# Fitting a nanobody to the helices and tail of an XRE regulator

This site posed a mixed chemical problem: a binder had to cover exposed hydrophobic side chains while satisfying nearby backbone groups and an acidic C-terminal tail. The target was a DNA-binding XRE family transcriptional regulator from Anaeroplasma bactoclasticum. All structures and binding outcomes here were computed, and none was tested experimentally.

Target sequence: MRAGTISSIFIGQRIKDLRKNNNETIKDLSKVLNVSEATIYSWEAGQRIPRLELLVNICNKYHVSLDSFVFYEN

Starting nanobody: QVQLQESGGGLVEAGGSLRLSCLGSGLTISTYYMGWFRQAPGKEREFVASISQRGSTINYADSVKGRFTISRDNAKNTVYLQMSSLKPEDTAVYYCAGDNGSDDLVWGQGTQVTVSS

Numbering is sequential along each chain, without an antibody scheme. At the start, binder Y33, F37 and L105 gathered around target I9, binder D99 hydrogen-bonded to target S7 and S8, and CDR2 lay along the tail at target E73. All mutations were in the binder, and each mutant was compared with the reference, meaning the best design so far.

## CDR2 and the target's tail

The first mutant was Q53->N/G55->R. The backbone of Q53 had hydrogen-bonded to target E73, which G55 only grazed. Given this pair, the binder was predicted to bind far worse. No reliable pose emerged. Replacing glycine may have strained the turn, but the two effects could not be separated.

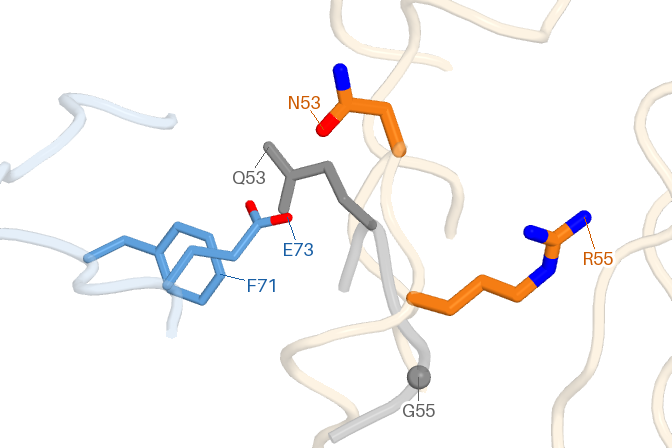
Q53->N/G55->R near target F71 and E73, with old side chains gray, new ones orange and target residues blue. Here and below, any dashes link polar atoms that lie close in one sampled model; the text goes by what most predictions agree on, which may be fewer bonds.

R54->V replaced an arginine that had packed and hydrogen-bonded along target E73 and N74. Binding-wise, the mutant was predicted to be impaired. Valine kept its packing and backbone bond with E73 but lost N74, and binder S56 lost a backbone bond to E73. The short, nonpolar side chain probably lacked the reach to hold the tail.

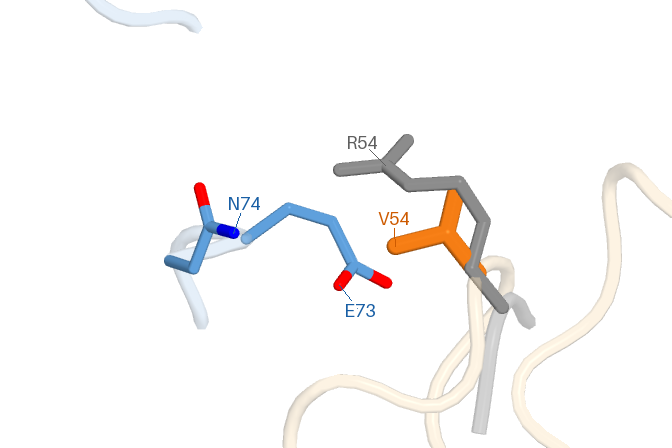
R54->V beside target E73 and N74.

## The helical face and its flanking loops

In N59->K/L105->F, the old asparagine had rested on target Q13 and the leucine on target I9. The model suggested greatly enhanced recognition, and this became the reference. K59 touched target F10 and formed a salt bridge with target D17, while F105 covered target I9 and G46. Binder Y33 and S52 also shifted from target F71 to Y72. Charge pairing and broader packing were both plausible contributors.

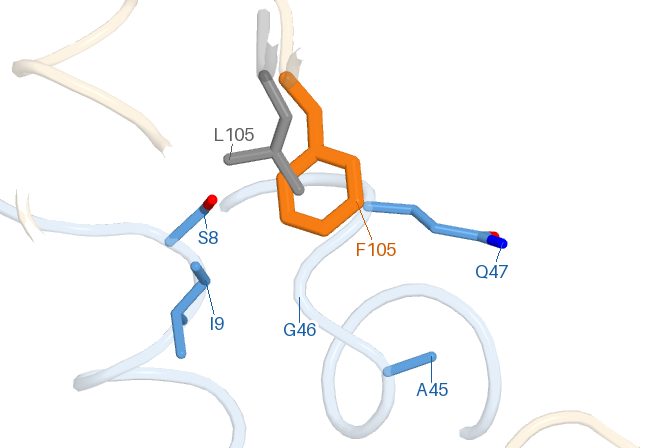
L105->F among target S8, I9, A45, G46 and Q47.

G101->Y altered a glycine that had made a backbone-to-backbone hydrogen bond with target I6. Its predicted affinity was far below the reference's. No dependable complex was found, perhaps because such a close backbone approach left no room for a ring.

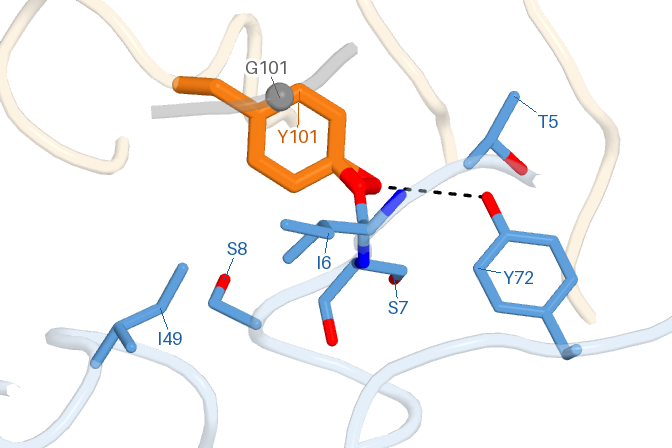
G101->Y near target T5, I6, S7 and S8.

T57->Y replaced a threonine that had touched target F10 and Y72 and bonded to the backbone of target E73. It was predicted to enhance affinity and joined K59 and F105 in the reference. Tyrosine kept only the F10 contact, and binder G55 lost a backbone bond to target N74. The contacts did not explain the gain, though a ring may have covered F10 better.

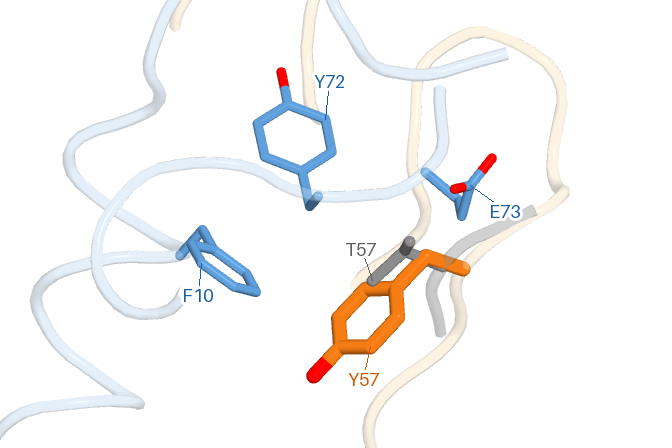
T57->Y beside target F10, Y72 and E73.

F105->L restored the original leucine where phenylalanine now spanned target I9, G46 and Q47. The computed call was weaker binding. Leucine no longer reached Q47, and the bond between binder G101 and target I6 disappeared. This single reversal supported a contribution from the ring, probably through wider coverage.

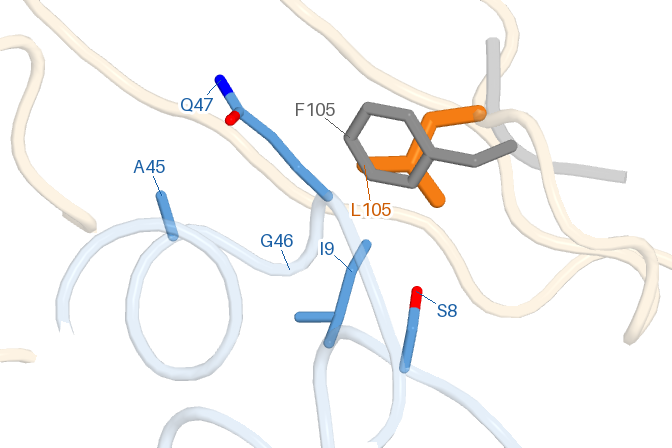
F105->L near target I9, G46 and Q47.

## Polar contacts and the surroundings of target I9

Q53->Y changed a glutamine that by then had hydrogen-bonded to target Y72 and packed against Y72 and N74. With tyrosine here, the binder was expected to bind worse. The ring only brushed target E73, and binder S52 traded its bonds to the tail backbone for one to the E73 side chain. A slender amide apparently fitted better.

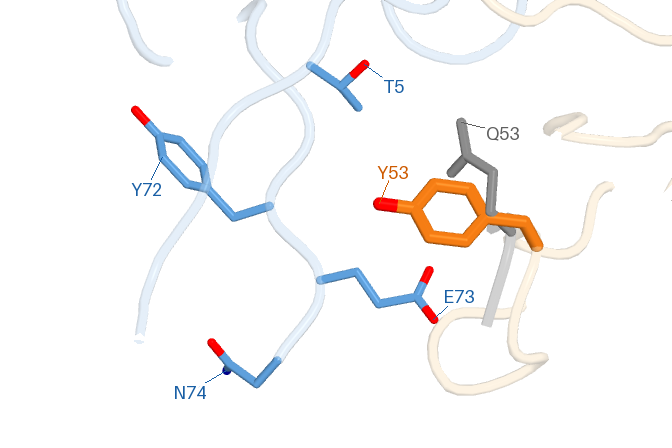
Q53->Y near target T5, Y72, E73 and N74.

S52->T/D99->S changed two hydrogen-bonding residues. S52 had bonded to the backbone of target E73 and N74, and D99 to target S7 and the backbone of S8 and I9. Predicted binding was severely impaired, with no credible pose. Either added branching at 52 or lost charge and reach at 99 could have been responsible.

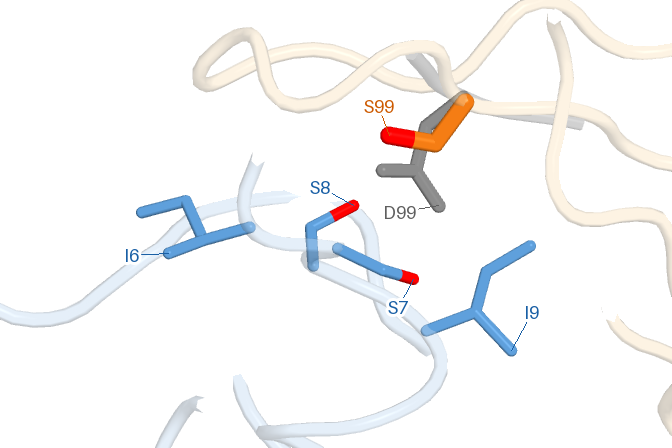
D99->S, laid onto the earlier design's pose, with target I6, S7, S8 and I9.

G35->N added a side chain where glycine had only skimmed target I9. The model suggested that this greatly hindered recognition, and it found no convincing complex. Glycine likely left space for I9 that a polar amide would have crowded.

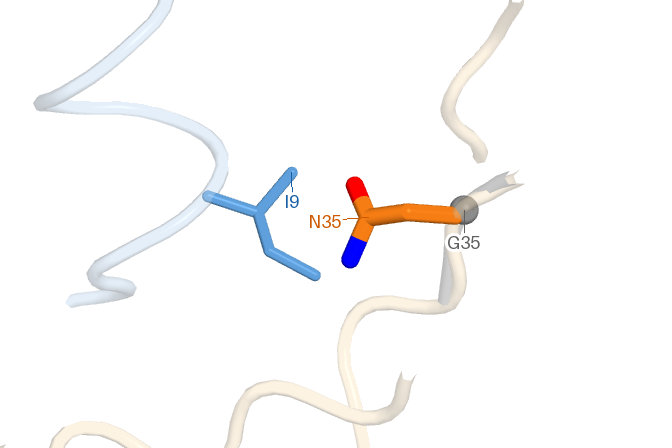
G35->N, laid onto the earlier design's pose, beside target I9.

N100->L replaced an asparagine in marginal contact with target T5 and I6. Affinity appeared lower in the prediction. Leucine only grazed I6, while binder S52 and R54 lost bonds to the tail backbone. The effect may have been indirect, through the shape of CDR3.

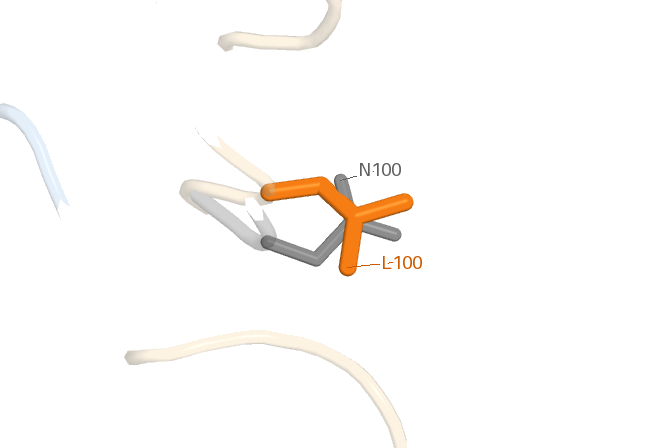
N100->L, with no target residue close enough to draw.

S52->F/F105->L removed the serine that had held the tail backbone and the ring covering target I9, G46 and Q47. The pair was predicted to reduce affinity sharply. The binder adopted a different pose, with F52 barely reaching target Q47 and L105 against target S36, A38, T39 and R48. Since F105->L alone had cost less, bulk at 52 probably added to the damage.

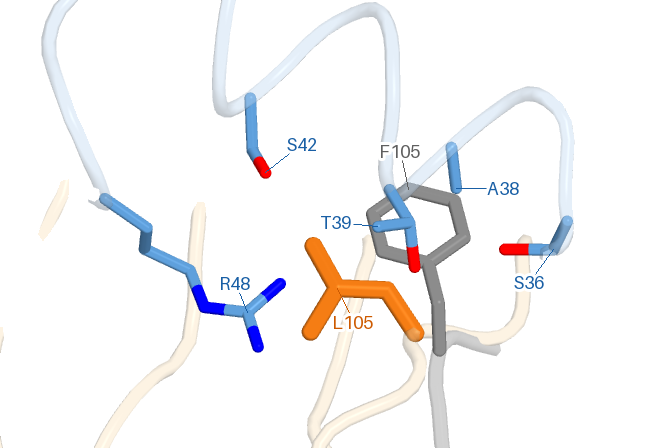
F105->L, with the old binder laid onto the new pose, near target S36, A38, T39 and R48.

N100->D put a charge on the residue that had lightly touched target T5 and I6. The computed call was much weaker binding. Aspartate barely met I6, binder Q53 lost its packing on target Y72, and binder F105 lost target Q47. These small changes did not explain so large a drop, but both substitutions hinted that asparagine supported the loop.

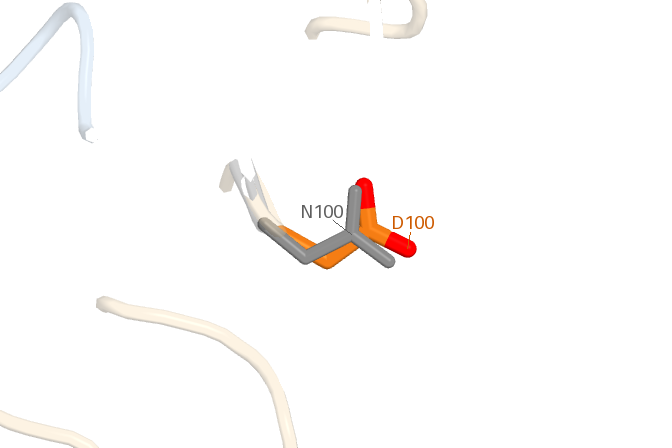
N100->D, with no target residue near enough to show.

Y33->L removed a ring that had contacted target S7, I9, F10 and Y72. Given leucine, the binder was expected to bind far worse. L33 touched only target I9 and F71, and binder S52 lost its bonds to the tail backbone. The ring had probably tied the helix and tail into one binding surface.

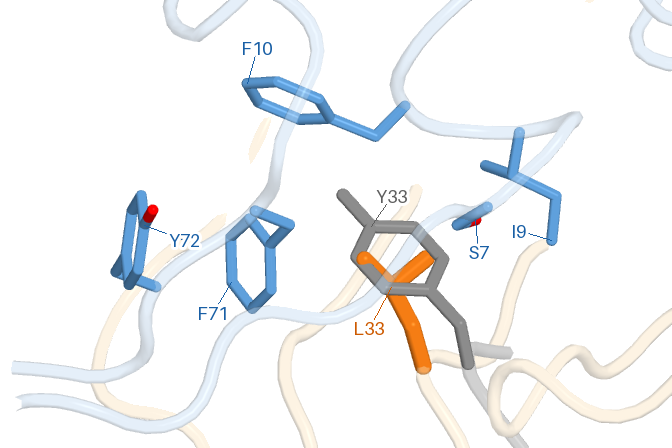
Y33->L among target S7, I9, F10, F71 and Y72.

D99->N neutralized the aspartate bonded to target S7 and the backbone of S8 and I9. Binding-wise, the prediction was a severe loss, and no trustworthy pose remained. Exposed backbone NH groups at the start of a helix suit a carboxylate, which a similarly sized amide likely could not replace.

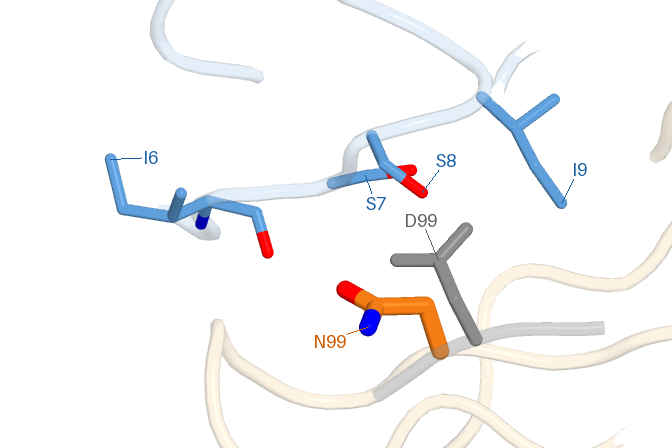
D99->N beside target I6, S7, S8 and I9.

Y33->F/F105->H changed both the ring on target S7, I9, F10 and Y72 and the ring on target I9, G46 and Q47. The model suggested poorer recognition. F33 kept all of tyrosine's partners, whereas H105 lost I9 and only brushed target S8, G46 and Q47. That pointed toward the more polar histidine, although neither mutation was tried alone.

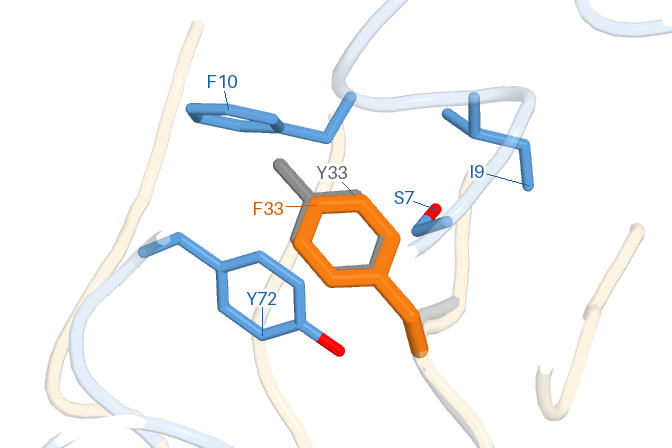
Y33->F with target S7, I9, F10 and Y72.

A97->R enlarged an alanine that had barely reached target I9. Predicted affinity fell far below the reference's, with no reliable pose. A long, charged side chain probably could not fit beside this hydrophobic residue.

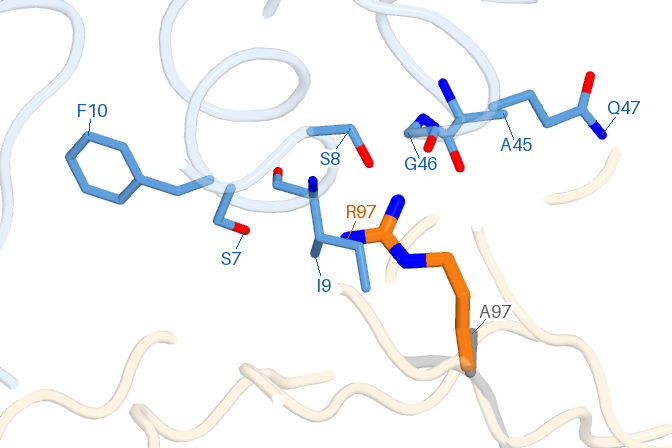
A97->R, laid onto the earlier design's pose, near target S8, I9, F10 and A45.

## The CDR2 side of target F10

S52->W/Y57->F replaced the serine tucked against target Y72 and N74 and the tyrosine on target F10. The pair was predicted to be strongly affinity-reducing, and no convincing complex formed. Tryptophan was the likelier cause, since it would have crowded the tail and removed serine's hydroxyl.

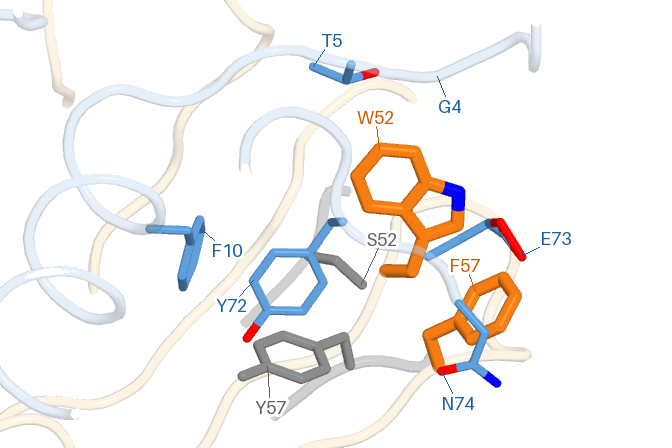
S52->W/Y57->F near target F10, Y72, E73 and N74.

Y57->I/K59->N altered the ring on target F10 and the lysine paired with target D17. The computed call was greatly weakened binding. I57 still touched F10, but N59 returned to target Q13 without a salt bridge, and binder S52 lost contacts with the tail. Losing the charge, the ring or both could have explained it.

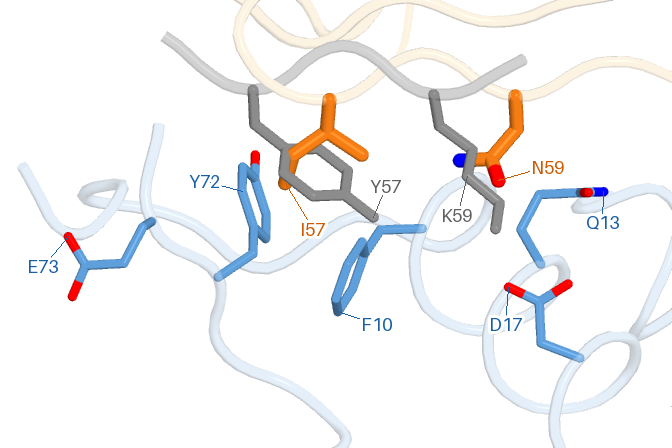
Y57->I/K59->N with target F10, Q13 and D17.

Y57->F removed only the hydroxyl from the ring on target F10. With it, the binder was expected to bind about the same, so the reference kept tyrosine. Phenylalanine preserved the contact, suggesting that the ring was what mattered and that tryptophan had driven the S52->W/Y57->F result.

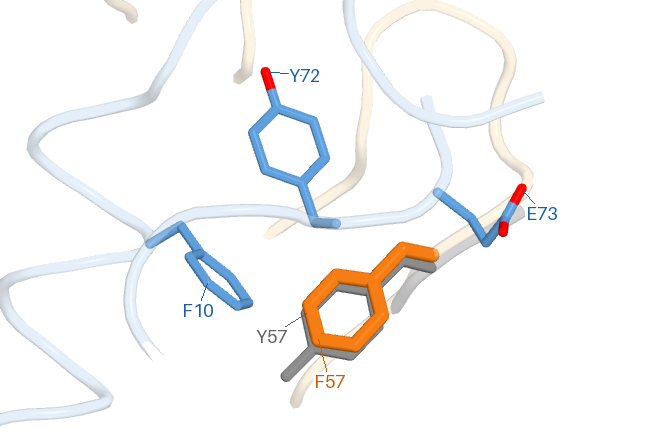
Y57->F beside target F10, Y72 and E73.

## What the target wanted

The best design carried T57->Y/N59->K/L105->F. It had a confidently modelled interface and was predicted to bind far better than the starting nanobody.

Final sequence: QVQLQESGGGLVEAGGSLRLSCLGSGLTISTYYMGWFRQAPGKEREFVASISQRGSYIKYADSVKGRFTISRDNAKNTVYLQMSSLKPEDTAVYYCAGDNGSDDFVWGQGTQVTVSS

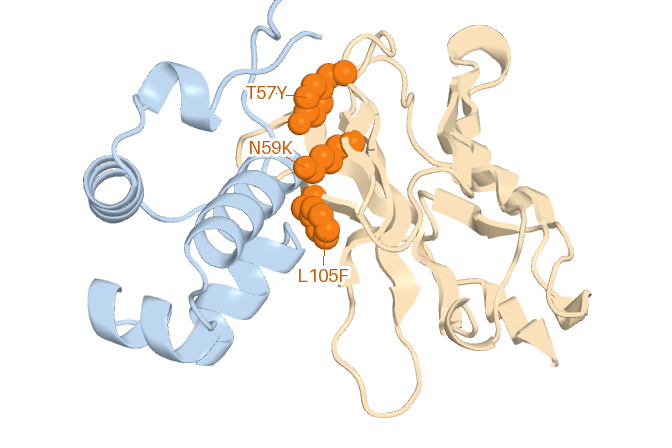
The final complex, with the target pale blue, the binder pale orange and side chains that differ from the start as orange spheres.

The predictions favored aromatic cover around target I9 and F10: tyrosine at binder 33, phenylalanine at 105, and either ring at 57. They favored a carboxylate at binder 99 for the start of the helix. Lysine at binder 59 paired with target D17, though its contribution was never isolated. Along the tail, they favored binder Q53 and R54, and probably a small serine at 52, which was only changed in pairs.

They argued against bulk at binder G35, A97 and G101, against leucine in place of the rings at 33 and 105, and against leucine or aspartate at N100. Even residues that scarcely touched the target appeared to matter, probably by leaving room or holding a loop in shape.